Fitting an antibody to a charged patch of strands and loops

How does a binder get a grip on a surface where arginines and a lysine lie among acidic, aromatic and small polar residues? Charged groups are comfortable in water, and an interface that covers them has to offer something in return. This is the problem posed by our target, a Dethiosulfovibrionaceae protein annotated as single-strand binding protein/primosomal replication protein n.

The target sequence is: MERLVNDIYLSGVLHFVKGDTRGENRLGSYFEFSLKREYRDMDGSDRVDYLRMRAFDPEIIRWLEAQEENTPIWVAGELRSSLGSGRIYVLVKKVQVLNQL

The starting antibody Fv is: VH: QVQLQQSGTELKKPGASVKISCKATGYSVTDFDIEWIKQRPGHGLEWIGEIDPDEGKLNYNENFKGKATFTANTSSNTVYMQLSSLTSEDSAVYYCARFGEEGSLDYWGQGTLVTVSA VL: DIVMTQSQKFMSTSVGDRVSVTCKASQNIKKRLAWYQEKPGQSPKTLIYSASSRVSGVPDRFTGSASGTDFTLTITNVQSEDLAEYFCQQVYTRSLTFGGGTKLEIK

All structures and changes in binding here are predictions, and none has been measured. Numbering runs sequentially along each chain. Antibody residues are marked heavy or light, and unmarked residues belong to the target. Each round is compared with the parent sequence, the best design up to that point.

At the start, heavy Asp33, Glu35 and Glu50 form salt bridges with Lys18, in a target loop running from Phe16 to Asp20. Heavy Asp31 and Asp54 pair with Arg87, while CDR-H3 lies along His15 and Tyr50.

Round one combines heavy E101P with light R32F, and predicted affinity is higher. The proline in CDR-H3 keeps the glutamate's backbone hydrogen bond to His15 and its contact with Tyr50. In CDR-L1, the arginine lay against Phe16 and hydrogen bonded to the Gly19 backbone, whereas phenylalanine covers Phe16, Lys18 and Gly19. Broader nonpolar contact and a stiffer loop could both help, though we cannot separate them. Both substitutions enter the parent sequence.

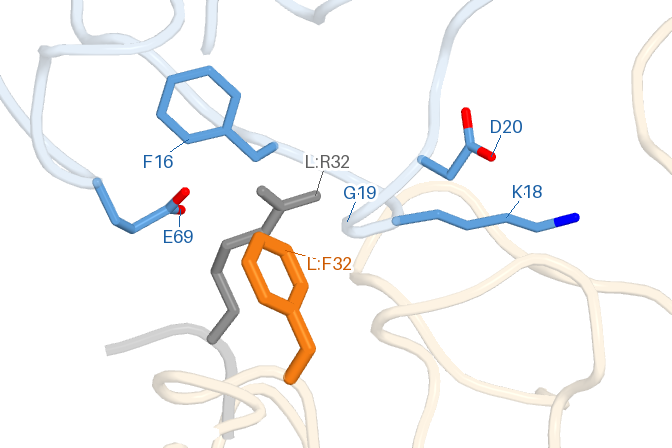
Light R32F beside target Phe16, Lys18 and Gly19, with the old side chain gray, the new one orange and the target blue. The close-ups each come from a single predicted structure, whose polar contacts are dashed; only those that persist from model to model count as bonds in the text.

Round two makes heavy D31Q, which is computed to be favorable. This CDR-H1 position gives up its salt bridge to Arg87 but still rests against it, and its backbone hydrogen bond moves from Arg87 to Arg52. Heavy Asp52 and Asp54 now pair with Arg87, so a neutral residue here may free the arginine for better placed partners. The glutamine stays.

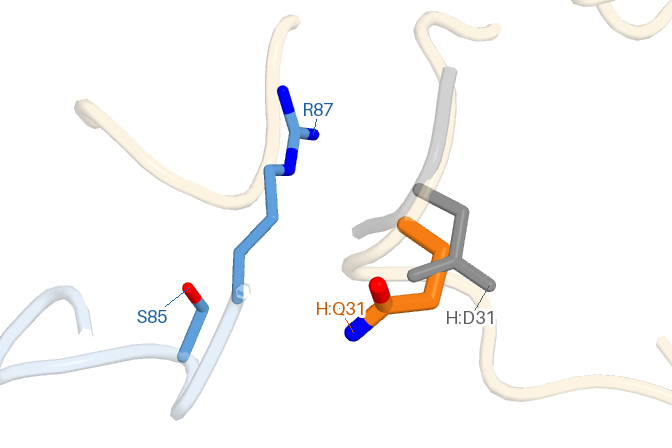
Heavy D31Q near target Ser85 and Arg87.

With heavy F99Y and light Y92M in round three, computed binding is essentially unchanged. The new tyrosine keeps the phenylalanine's contact with Val17 and Lys18 and adds a hydrogen bond to the Val17 backbone. The methionine in CDR-L3 holds a backbone bond to Asp20 but loses the one to Gly19. Gain and loss may cancel, and the parent sequence stands.

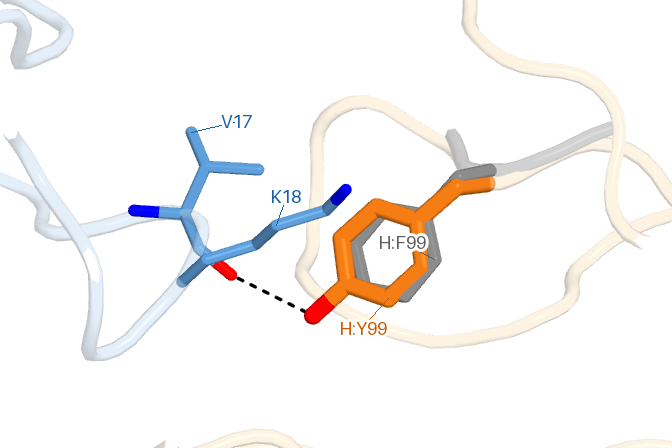
Heavy F99Y with target Val17 and Lys18.

In round four, heavy D33Y, P101E and G103L are predicted to destabilize the complex severely. No reliable binding geometry emerges, so we can only reason from the old contacts. Heavy Asp33 paired with Lys18, heavy Pro101 lay against Tyr50, and heavy Gly103 just grazed His15 and Val17. Lost charge pairing and added bulk are plausible causes, and the set is dropped.

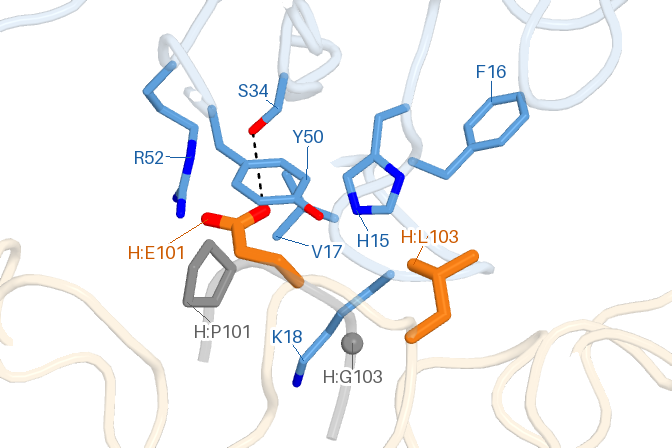
Heavy P101E and G103L near target His15, Val17 and Tyr50.

Round five brings heavy E50D with light F32L and R94K, and the modelled interface deteriorates sharply. The shorter acid in CDR-H2 still reaches Lys18, but leucine touches only Phe16. The lysine in CDR-L3 stays against Asp20 without the arginine's salt bridge to it or its bond to the Arg22 backbone. The hold on the target loop looks thinner, though no one substitution can be blamed. None is kept.

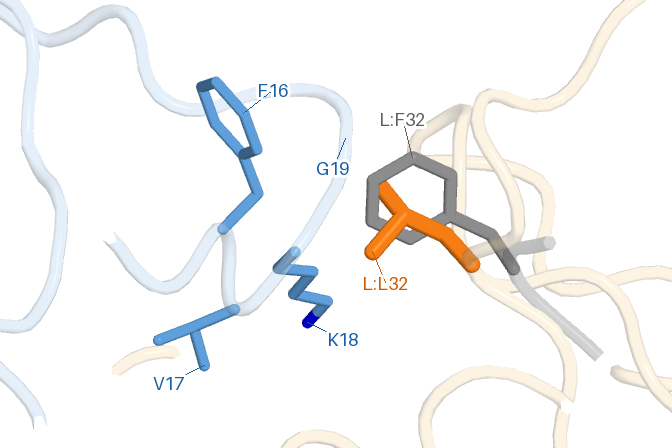
Light F32L facing target Phe16, Lys18 and Gly19.

Heavy E50R and light F32Y come in round six, and predicted affinity is far lower. Tyrosine covers the same residues as phenylalanine did. The arginine, however, puts a positive charge beside Lys18 where there was a salt bridge, and heavy Glu35 loses its bridge too. Repulsion is the likeliest explanation, although the added hydroxyl may also cost something. We keep the parent sequence.

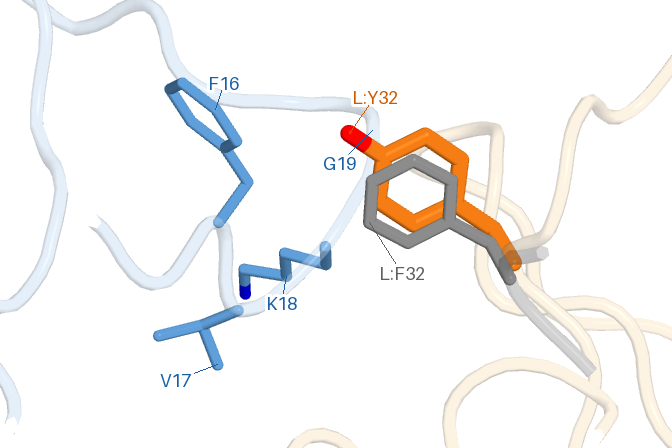
Light F32Y alongside target Phe16, Lys18 and Gly19.

Round seven, heavy F32L with heavy F99L, is computed to be unfavorable. Heavy position 32, in CDR-H1, only brushes the target with either side chain, and heavy Leu99 still meets Val17 and Lys18. Heavy Glu35 loses its bridge to Lys18, but the direct contacts explain little. The pair is set aside.

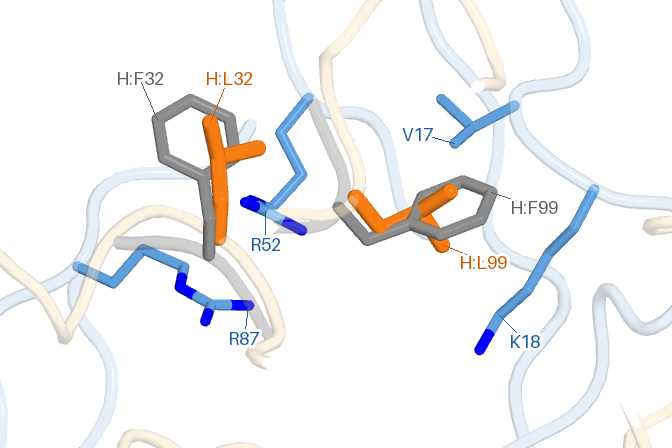
Heavy F99L and F32L with target Val17, Lys18, Arg52 and Arg87.

Computed binding goes down steeply in round eight, with heavy E35Q and E102D. The amide loses the salt bridge to Lys18 and finds no lasting partner, while the aspartate in CDR-H3 preserves the contacts with His15 and Tyr50. Light-chain bonds to the Gly19 and Arg22 backbones also disappear. Neutralizing an acid near Lys18 may matter, but so may shortening the other. Neither is retained.

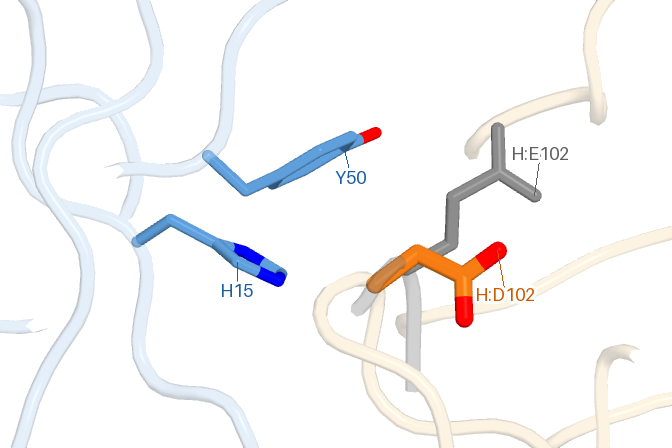
Heavy E102D next to target His15 and Tyr50.

Round nine joins heavy F32Y and D54S to light F32L, and the combination is computed to be strongly unfavorable. Heavy Asp54 bridged Arg54 and Arg87 and hydrogen bonded to Ser82 and Ser85, whereas serine merely rests on Ser85. The leucine again touches only Phe16, and the tyrosine remains peripheral. Weakening two patches together may be the cost, and the parent sequence is unchanged.

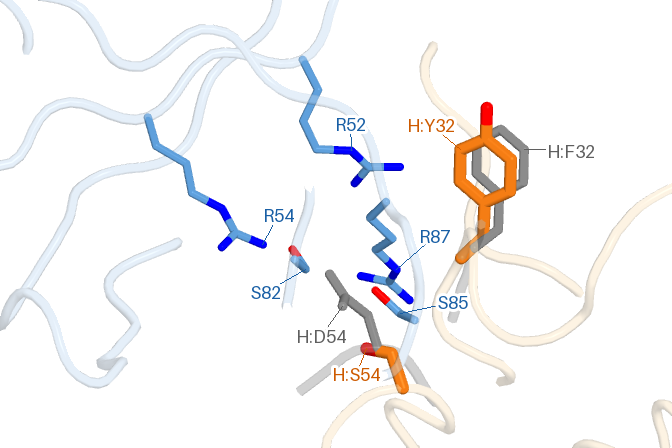
Heavy D54S and F32Y among target Arg52, Arg54, Ser82, Ser85 and Arg87.

In round ten, heavy Q31D and light K30G leave predicted affinity much lower. The aspartate makes backbone bonds to Arg52 and Arg87, but heavy Asp52 loses its bridge to Arg87, which fits round two. Light position 30 has no persistent target contact before or after, although glycine could loosen CDR-L1. Both are discarded.

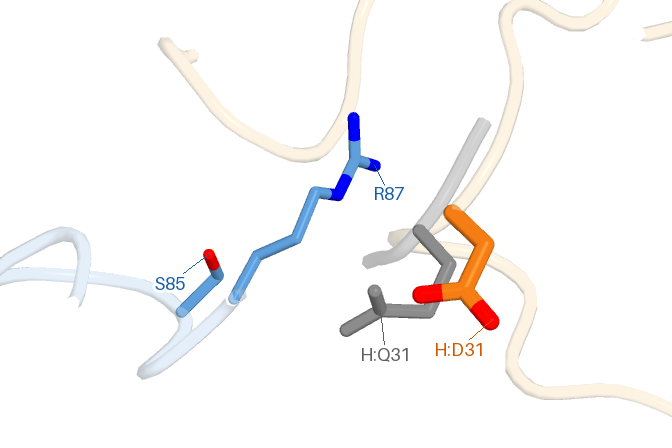
Heavy Q31D close to target Ser85 and Arg87.

Round eleven tests heavy P101Y alone, and the modelled interface deteriorates badly. Tyrosine keeps the contacts with His15 and Tyr50 and adds a hydrogen bond to Arg87. Yet Arg87 loses its salt bridges to heavy Asp52 and Asp54, so the new bond seems to come at the expense of better ones. Proline stays.

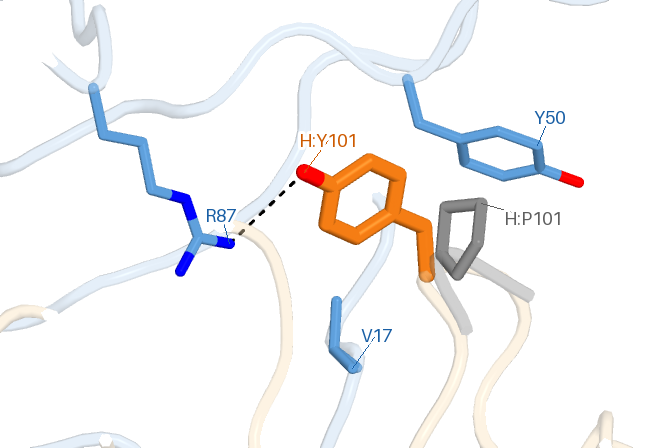
Heavy P101Y with target Val17, Tyr50 and Arg87.

For round twelve we have heavy F99L and E102F with light F32L, and computed binding drops a long way. The complex has no dependable arrangement to inspect. Previously the phenylalanines covered the loop around Lys18, and the glutamate lay at His15 and Tyr50. Reshaping all these positions together may spoil the fit, and nothing is carried forward.

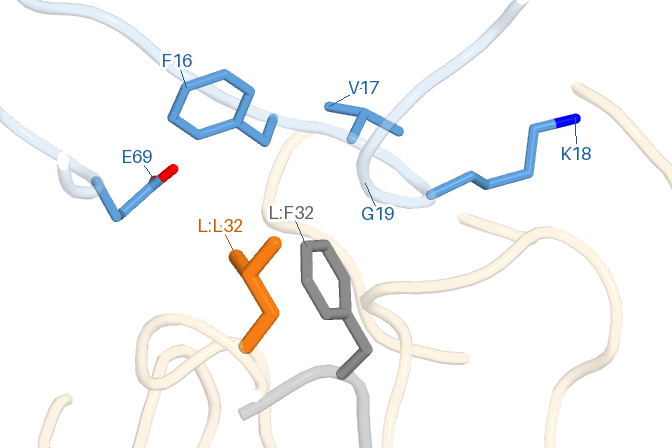
Light F32L shown with target Phe16, Lys18 and Gly19.

Round thirteen combines heavy F99L with light V91L and R94K, and this is predicted to stabilize the complex. Heavy Leu99 keeps the contact with Val17 and Lys18. Light Leu91, in CDR-L3, retains valine's backbone bond to Gly19 and now also presses against Lys18. Light Lys94 gives up the arginine's bonds to Asp20 and Arg22, but no longer crowds Lys18 with positive charge.

Better nonpolar enclosure of Lys18 may be the benefit, even though heavy Glu35 loses its bridge. Heavy F99L and light R94K both appeared in earlier unfavorable sets, so context seems to matter. All three join the parent sequence.

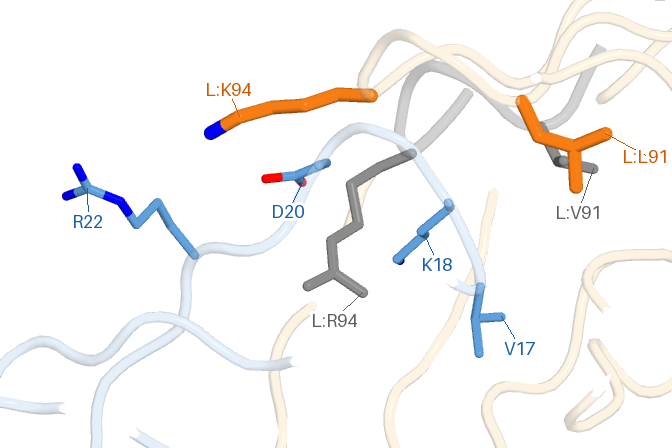
Light R94K and V91L around target Lys18, Asp20 and Arg22.

Heavy E55D and E102D, in round fourteen, are computed to be highly unfavorable. Heavy Glu55, in CDR-H2, paired with Arg54 and hydrogen bonded to Ser82, and aspartate sustains neither contact. Heavy Asp102 keeps the backbone bond to His15 but leaves Tyr50. The charges are the same, which suggests that reach matters. Both glutamates remain.

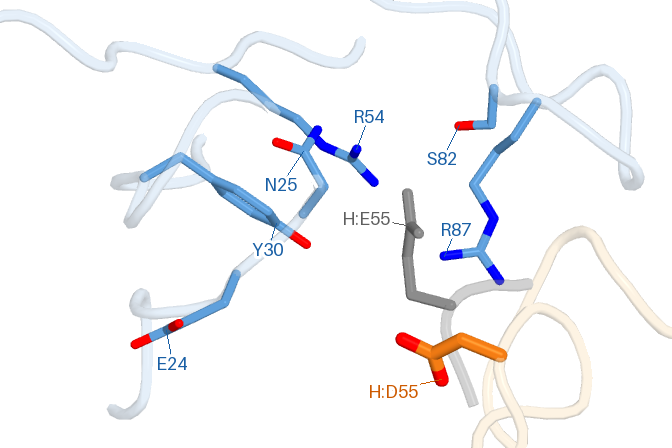
Heavy E55D near target Arg54, Ser82 and Arg87.

Round fifteen pairs heavy D54G with light F32L, and predicted affinity hardly moves. Glycine abandons the bridges to Arg54 and Arg87, but heavy Thr30, Gln31 and Glu55 gain hydrogen bonds to Ser85, perhaps compensating. Leucine loses Gly19 but this time holds Lys18 as well as Phe16. Neither old side chain appears indispensable, but the parent sequence stands.

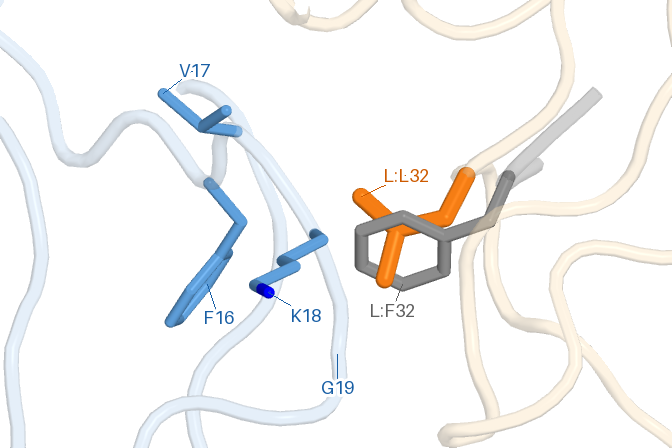
Light F32L against target Phe16, Lys18 and Gly19.

With light F32W in round sixteen, computed binding goes down sharply. Tryptophan covers the same residues and adds a hydrogen bond to the Phe16 backbone, while heavy Lys57 loses its salt bridge to Asp20. The larger ring may nudge the target loop, though the contacts hardly account for so large a loss. Phenylalanine is kept.

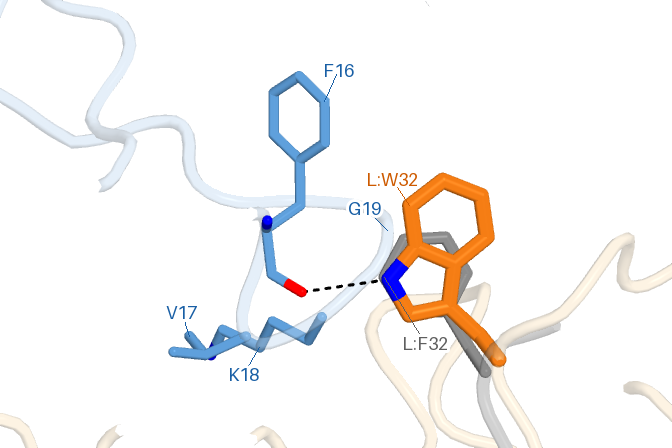
Light F32W beside target Phe16, Val17, Lys18 and Gly19.

In round seventeen, heavy G100N and light F32L are predicted to destabilize the complex greatly. The CDR-H3 glycine skimmed Val17, and asparagine finds no stable partner. The antibody shifts, leucine meets Phe16, Val17 and Glu69, and heavy Thr30 and Gln31 lose their backbone bonds to Arg87 and Arg52. Since leucine was tolerated in round fifteen, the loop may need its glycine. The pair is dropped.

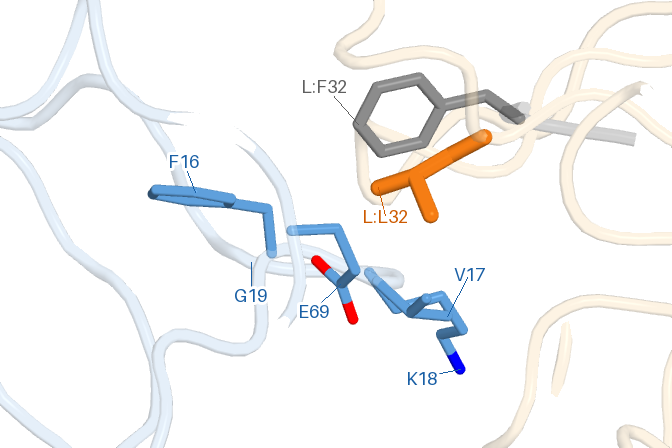
Light F32L with target Phe16, Val17 and Glu69.

The best design is therefore that of round thirteen, with heavy D31Q, F99L and E101P and light R32F, V91L and R94K. Its interface is modelled with confidence, and its predicted affinity is far higher than at the start.

Its sequence is: VH: QVQLQQSGTELKKPGASVKISCKATGYSVTQFDIEWIKQRPGHGLEWIGEIDPDEGKLNYNENFKGKATFTANTSSNTVYMQLSSLTSEDSAVYYCARLGPEGSLDYWGQGTLVTVSA VL: DIVMTQSQKFMSTSVGDRVSVTCKASQNIKKFLAWYQEKPGQSPKTLIYSASSRVSGVPDRFTGSASGTDFTLTITNVQSEDLAEYFCQQLYTKSLTFGGGTKLEIK

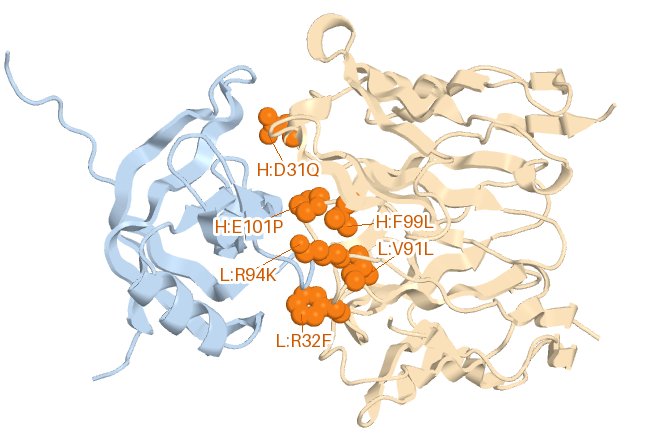
The final complex, with the target pale blue, the antibody pale orange and the side chains that differ from the start as orange spheres.

So what does this target want? Around Lys18, the predictions favor acids at heavy 33 and 50, with nonpolar cover from phenylalanine at light 32 and leucines at heavy 99 and light 91. Across Arg54 and Arg87, they favor neutral glutamine at heavy 31 and the reach of glutamate at heavy 55, while the aspartate at heavy 54 is well connected but can be replaced in some settings. Along His15 and Tyr50, they favor proline at heavy 101 and glutamate at heavy 102, with the neighboring glycines left small.

The predictions argue against a positive charge at heavy 50, against shortening the glutamates, and against tryptophan at light 32 or tyrosine at heavy 101. Many of these preferences come from combined substitutions and remain tentative. The last two were tested alone, and in each a larger side chain gains a hydrogen bond while the modelled interface deteriorates.